The starting design is a helical minibinder of 80 residues, and it has no confidently predicted position on its target, a nucleotidyltransferase family protein from a Chloroflexaceae bacterium.

Target: MPFPPAWEIARVARRLQEQLPDLIQRYHIRSLGVFGSYTRNEQRSESDLDVLVEFDDIWQQSLLTVAALKHEISDLLGVRVDLVLRDGLRPGIGERIVEEVVWL

Starting design: MSLREKYRRLLEKLEESGSPEGKRELFRFVIELISSSELAREFAERKDDLRDLFDTAFDTGYYNPTAFLNLFKNTYKALQ

A model of the two together, with the target as the first chain:
């Protein structure tokens, strides 16, 4: 079966912003943003949502906490989420991603 | 060979070729580390989640071997 129609970025941003204070507190998030096809208006019903996260302190995070955040956002929005850690981006490539990101 | 050295060599291979082979080898290495320890039971339910997170990191240009190794170490500590 096809995925449901893709949300517009404004709807995605609003839904995430409603939960952002809680997510920040529980996951110790410094910044959260959306990038990729959704920000270029190229998303399709089967498109993953690209989310960029920066934690207050990456050295306190684990693969379990990162996976939990990914799943929670995916459940909230009803789409598969590709969660990207800002702290791990390569110079150059990371700068291009940050330039297009819609911060929440 | 130490965990850090094996991880470094796999990242060098991935960087050198940018190839799916390098990515699969690094992923297999992480799964082997998780599976070969007392953590295996704790991760059995989450192997697919960890695979997806790892694939996303490499698809989007995530590249920080020290941070990645620290995430793994913290995971191990959290399950002790």
């Amino acid at each position: 079966m096809p995925f449901p129609p893709a949300w517009e970025i404004a709807r995605v941003a609003r839904r995430l912003q409603e939960q952002l204070p809680d997510l920040i507190q529980r996951y110790h998030i410094r910044s959260l943003g959306v990038f990729g096809s959704y920000t270029r208006n190229e998303q399709r019903s089967e498109s993953d949502l690209d989310v960029l996260v920066e934690f207050d302190d990456i050295w306190q995070q684990s693969l379990l906490t990162v996976a939990a955040l990914k799943h929670e956002i995916s459940d909230l929005l009803g789409v598969r989420v590709d969660l990207v850690l800002r702290d791990g981006l390569r110079p150059g490539i990371g700068e291009r991603i940050v330039e297009e990101v819609v911060w929440l | 060979m130490s965990l850090r050295e094996k991880y470094r060599r796999l990242l060098e291979k991935l960087e050198e070729s940018g190839s799916p082979e390098g990515k699969r080898e690094l992923f297999r290495f992480v799964i082997e580390l998780i599976s070969s320890s007392e953590l295996a039971r704790e991760f059995a339910e989450r192997k697919d989640d960890l695979r997806d997170l790892f694939d996303t990191a490499f698809d989007t240009g995530y590249y920080n071997p020290t941070a990645f190794l620290n995430l793994f170490k913290n995971t191990y500590k959290a399950l002790q």

Every structure and outcome here is a model's prediction, plausible but untested by experiment. Substitutions are always in the binder, and each variant is made from and compared with the working design, the best so far.

## Variant 1

Problem: L becomes W at position 71, in helix 4, where no contacts can be assigned. Is predicted binding better or worse?

Solution: Worse. The bulky indole brings no settled pose, so contacts cannot explain the drop.

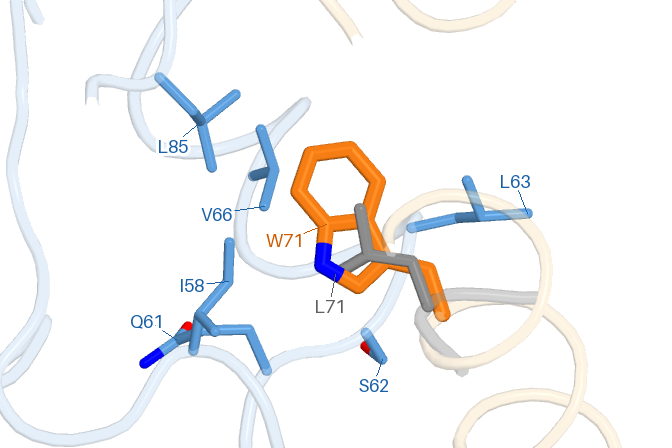
L to W at 71 near target Q61, S62 and L63, with the old side chain gray, the new one orange and target residues blue. These views use one predicted model apiece and draw its polar contacts as dashes; the discussion ignores those that don't recur across predictions.

## Variant 2

Problem: F becomes I at position 43 in helix 3, and Y becomes Q at loop position 63. Neither has known contacts. What affinity change is expected?

Solution: A decrease is predicted, and placement stays uncertain. Two aromatic rings go at once, so neither loss can be singled out.

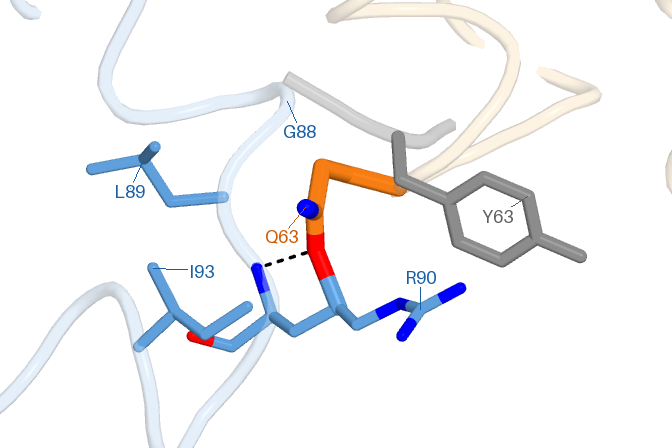
Y to Q at 63, with target G88, L89, R90 and I93.

## Variant 3

Problem: L becomes R at position 53, a helix 3 site without established partners. Is this a poorer binder in the model?

Solution: Yes, it is predicted to be poorer, and still finds no firm position. A charge may be unwelcome at this hydrophobic site.

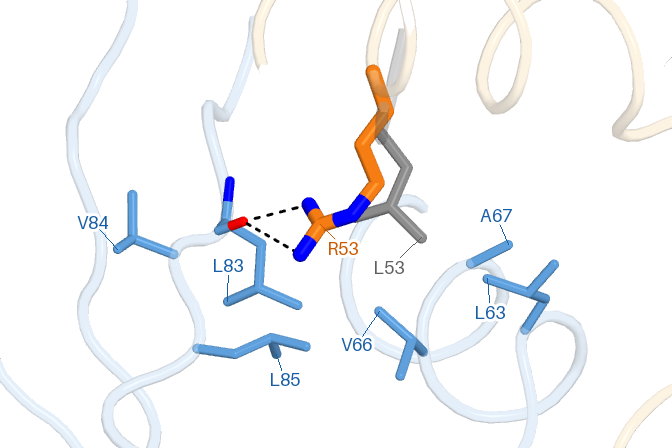
L to R at 53, with target L63, V66, A67 and L83.

## Variant 4

Problem: T becomes I at position 66 in helix 4, also without known contacts. Does this cost any predicted binding?

Solution: Yes, the model loses binding. Isoleucine replaces a hydroxyl with hydrocarbon, but the pose remains too uncertain to show why that matters.

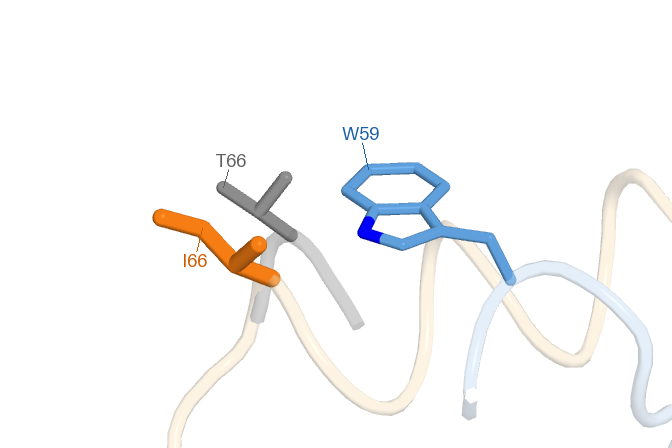
T to I at 66, with target W59.

## Variant 5

Problem: In helix 3, F becomes Y at position 43 and T becomes I at position 60. Neither has assigned partners. Does predicted binding change at all?

Solution: Not really. Adding a hydroxyl at one site and removing one at the other leaves the binder unplaced, and the working design stays.

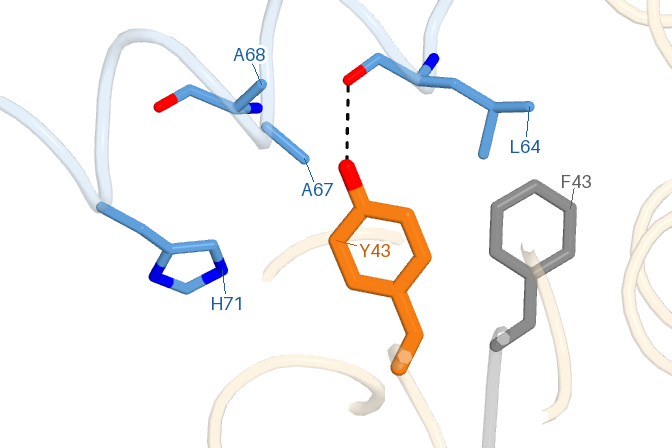
F to Y at 43, the old binder overlaid on the new pose, with target L64, A67, A68 and H71.

## Variant 6

Problem: Y becomes E at loop position 62, whose contacts are undefined. Would this be worth keeping for predicted binding?

Solution: No, computed binding declines. No reliable pose emerges, though losing the ring's broad packing surface may matter.

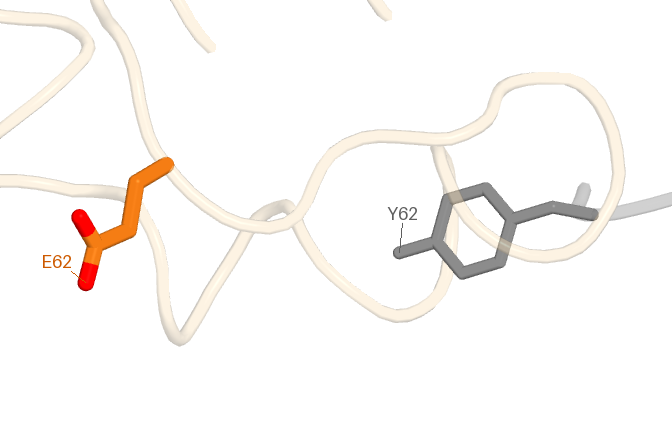
Y to E at 62, the old binder overlaid on the new pose, with no target residue near enough to draw.

## Variant 7

Problem: A becomes V at position 67 in helix 4, with no contacts established. Does the model bind the target better or worse?

Solution: Better, and a confident pose appears. V67 rests against target I58 and G88. Its extra methyl groups probably fill space that alanine leaves empty, helped by the target glycine's lack of a side chain. This becomes the working design.

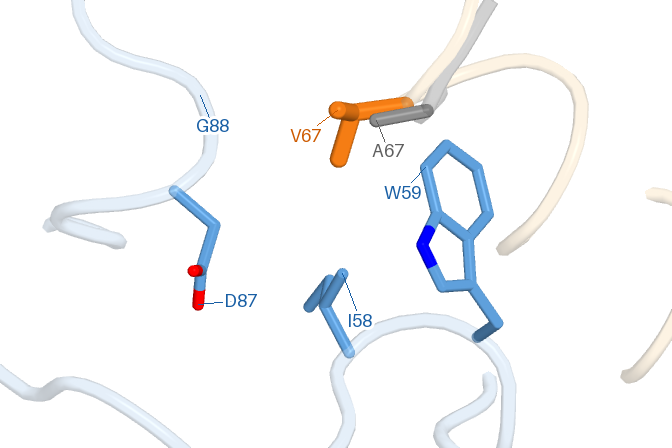
A to V at 67, with target I58, W59, D87 and G88.

## Variant 8

Problem: L becomes Y at position 53, and N becomes V at position 70 in helix 4. L53 contacts target V66, K70 and L83, while N70 lies against target W59 and hydrogen-bonds to its backbone. What should happen to predicted affinity?

Solution: A large decrease is expected, and the pose is lost. Tyrosine may crowd its site, and valine's side chain cannot hydrogen-bond. Either could be responsible.

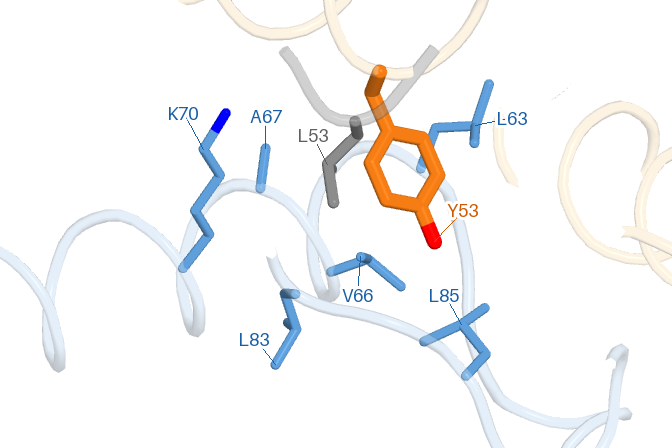
L to Y at 53, with target V66, K70 and L83.

## Variant 9

Problem: V becomes M at position 30 in helix 2, where valine touches target L63. Is the variant predicted to be a poorer binder?

Solution: No, it is about equivalent in the model. M30 makes no consistent target contact, suggesting that valine's contribution is minor. The working design keeps V30.

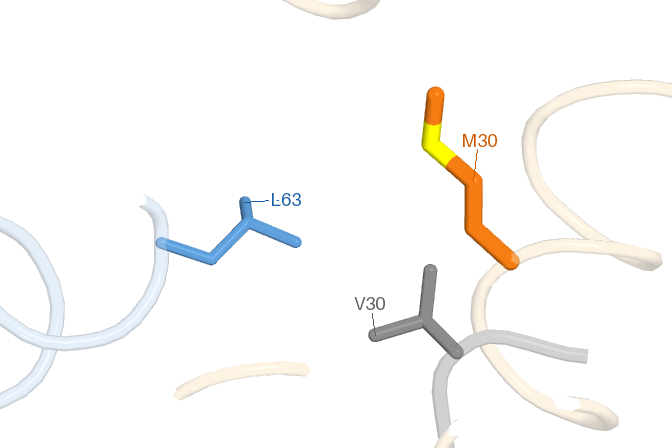
V to M at 30, with target L63.

## Variant 10

Problem: In helix 4, F becomes M at position 68 and N becomes Y at position 74. F68 grazes target L63. N74 hydrogen-bonds to the backbone of target W59 and Q61 and contacts target Q61 and S62. Is there a cost in modelled binding?

Solution: Yes, the predicted loss is large, and the binder no longer settles. Tyrosine probably cannot reproduce the compact amide's backbone bonds, although the substitution at 68 may contribute.

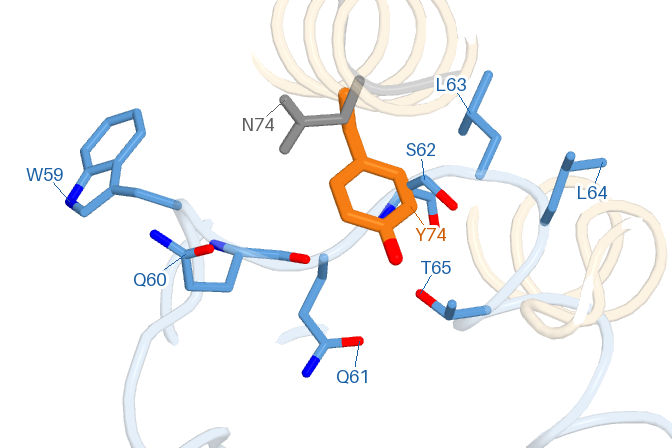
N to Y at 74, the variant overlaid on the earlier pose, with target W59, Q61 and S62.

## Variant 11

Problem: Y becomes P at position 62, where the ring leans on target L89. Does this do anything to computed binding?

Solution: Yes, it weakens it in the model. P62 touches target I93 and forms a backbone hydrogen bond with target R90. Binder Y63 gains target G88 and L89, and V67 gains target W59, while binder N64 loses its packing against target G88. These contacts do not explain the decline; proline may constrain the loop or replace the ring poorly.

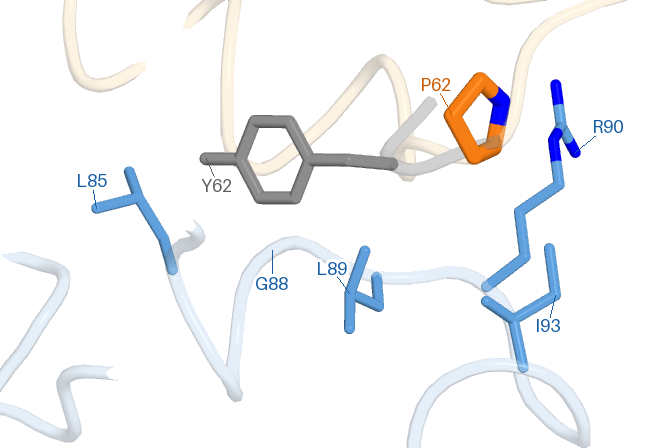
Y to P at 62, with target L89, R90 and I93.

## Variant 12

Problem: Y becomes E at position 63, and L becomes Y at position 71. Y63 has a backbone hydrogen bond with target R90, and L71 nestles against target Q61, S62 and L63. Does predicted binding justify keeping the pair?

Solution: No, it falls sharply and the pose dissolves. A large ring may not fit at 71, consistent with the earlier tryptophan, but the charge replacing the ring at 63 could also be responsible.

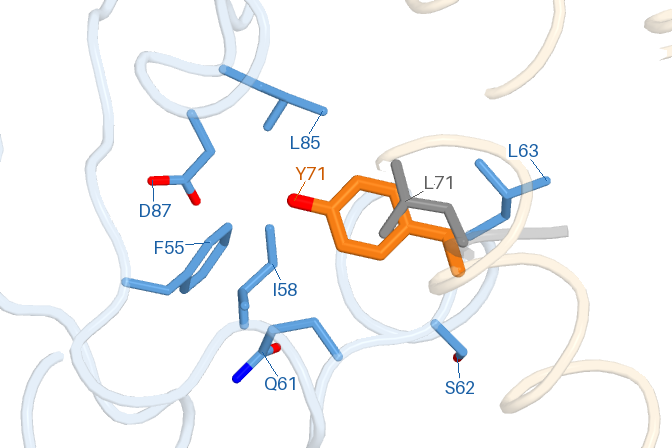
L to Y at 71, with target Q61, S62 and L63.

## Variant 13

Problem: R becomes L at position 46 in helix 3, and K becomes E at position 77 in helix 4. R46 contacts target H71, while K77 has no stable partner. Is modelled binding better or worse?

Solution: Far better. L46 covers target A67, A68 and H71, and E77 stays out of steady contact. Binder D49 gains target A67, and Y63 now contacts target V84 and hydrogen-bonds to the backbone of target L85, although N64 loses packing against target G88.

Leucine plausibly suits the target's alanine patch better than charged arginine does, but the charge reversal at 77 is not tested separately. Both substitutions enter the working design.

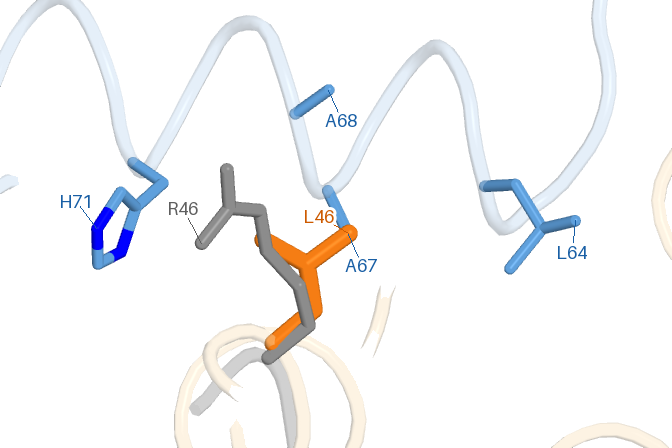
R to L at 46, with target A67, A68 and H71.

## Variant 14

Problem: L becomes Y at position 46, which sits on target A67, A68 and H71. What is the expected effect on affinity?

Solution: A large predicted decrease. Y46 touches the same residues, but binder I34, Y63 and F68 lose target L64, L89 and L63, respectively. Binder N64 regains packing on target G88, and L71 adds a backbone bond with target L63. The larger ring probably shifts the binder, loosening hydrophobic packing elsewhere.

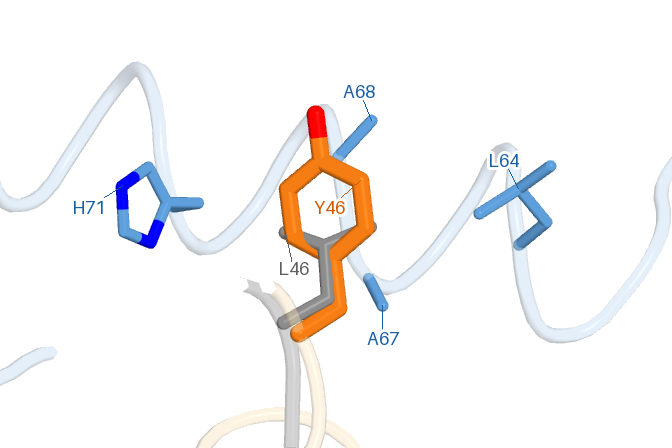
L to Y at 46, with target A67, A68 and H71.

## Variant 15

Problem: D becomes T at position 49 in helix 3, and Y becomes P at position 62. D49 lies against target A67, forms a salt bridge with target K70 and hydrogen-bonds to target H71. Y62 now contacts target L89 and I93 and bonds backbone to backbone with target R90. Does the model make this a poorer binder?

Solution: Yes, far poorer. P62 keeps those contacts, but T49 only brushes target V66, A67 and K70. Binder L46 trades target A68 and H71 for L63, and binder D52 approaches the like-charged target D82. Losing aspartate's polar bonds probably hurts, though proline alone is also unfavorable in the earlier background.

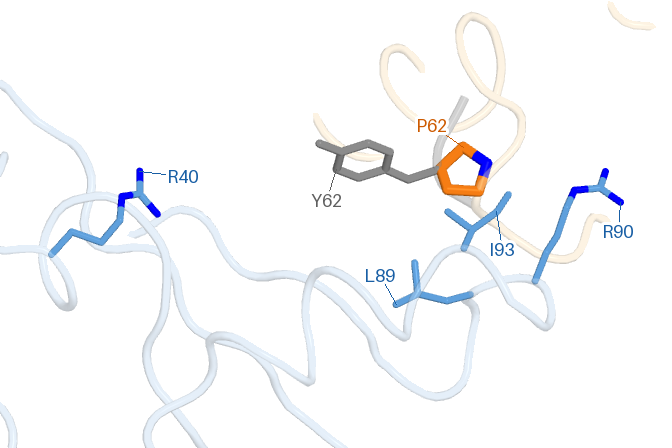
Y to P at 62, with target L89, R90 and I93.

## Variant 16

Problem: D becomes E at position 52 in helix 3, and T becomes S at position 75 in helix 4. D52 rests against target K70 and forms salt bridges with it and target R80. T75 contacts target L63 and L64 and hydrogen-bonds to the former's backbone. Is any predicted binding sacrificed?

Solution: Yes, the computed loss is large. E52 keeps the salt bridges and S75 bonds to both target leucines' backbones, yet both lose their packing. Binder L79 also loses target L64. Charge and hydrogen bonding seem insufficient without a close fit, though the two effects cannot be separated.

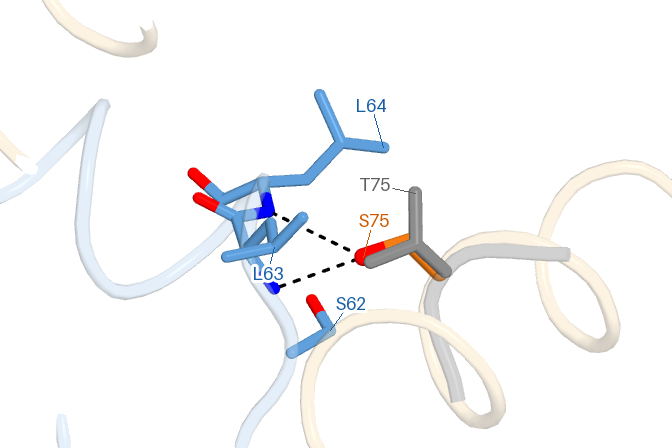
T to S at 75, with target S62, L63 and L64.

## Variant 17

Problem: D becomes E at position 59 in helix 3, and T becomes A at position 75. D59 has no lasting target contact, while T75 packs and hydrogen-bonds at the target's L63 and L64 patch. Is predicted binding affected?

Solution: Yes, it weakens greatly in the model. E59 still has no steady partner, and A75 keeps only target L64, losing the hydrogen bond. Binder Y63 loses target V84, and V67 loses target I58. Position 75 is the likelier cause, since both serine and alanine lack threonine's branched shape, but neither is tested alone.

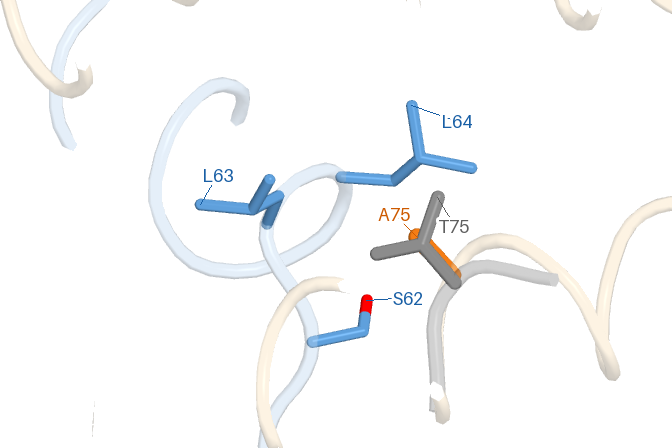
T to A at 75, with target S62, L63 and L64.

## What the target wants

The best design is variant 13, carrying A to V at position 67, R to L at position 46 and K to E at position 77. It has a confident interface and far better predicted binding than the start.

Final design: MSLREKYRRLLEKLEESGSPEGKRELFRFVIELISSSELAREFAELKDDLRDLFDTAFDTGYYNPTVFLNLFKNTYEALQ

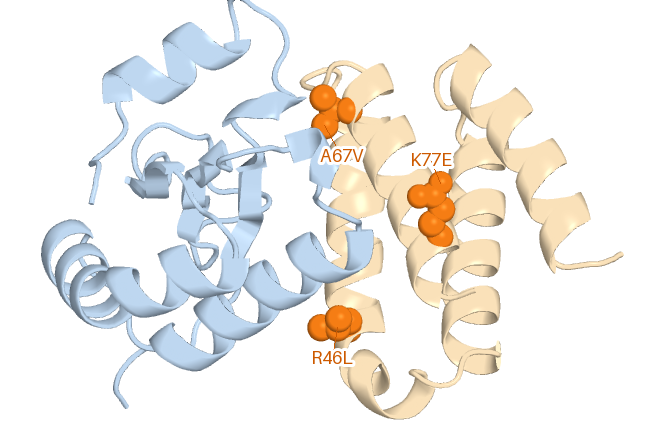
The final complex, with the target pale blue, the binder pale orange and side chains that differ from the start as orange spheres.

The predictions favor closely fitted hydrophobic side chains: valine at binder position 67 against target I58 and G88, and leucine at 46 over target A67, A68 and H71. Binder L50, F54, F68, L71 and F72 surround target L63, while I34, F43 and L79 meet target L64. Binder L53 rests on target V66 and A67, and the loop tyrosines at 62 and 63 cover the target's stretch from V84 to I93.

Among polar residues, the predictions favor keeping binder D49 and D52 opposite target K70, H71 and R80. They also favor N70, N74 and T75, which hydrogen-bond to the target backbone from W59 to L63. Much of this evidence comes from paired substitutions, so individual roles remain inferences.

They argue against large rings at binder positions 46 and 71, arginine at 53, isoleucine at 66, proline or glutamate at 62, and probably smaller side chains at 75.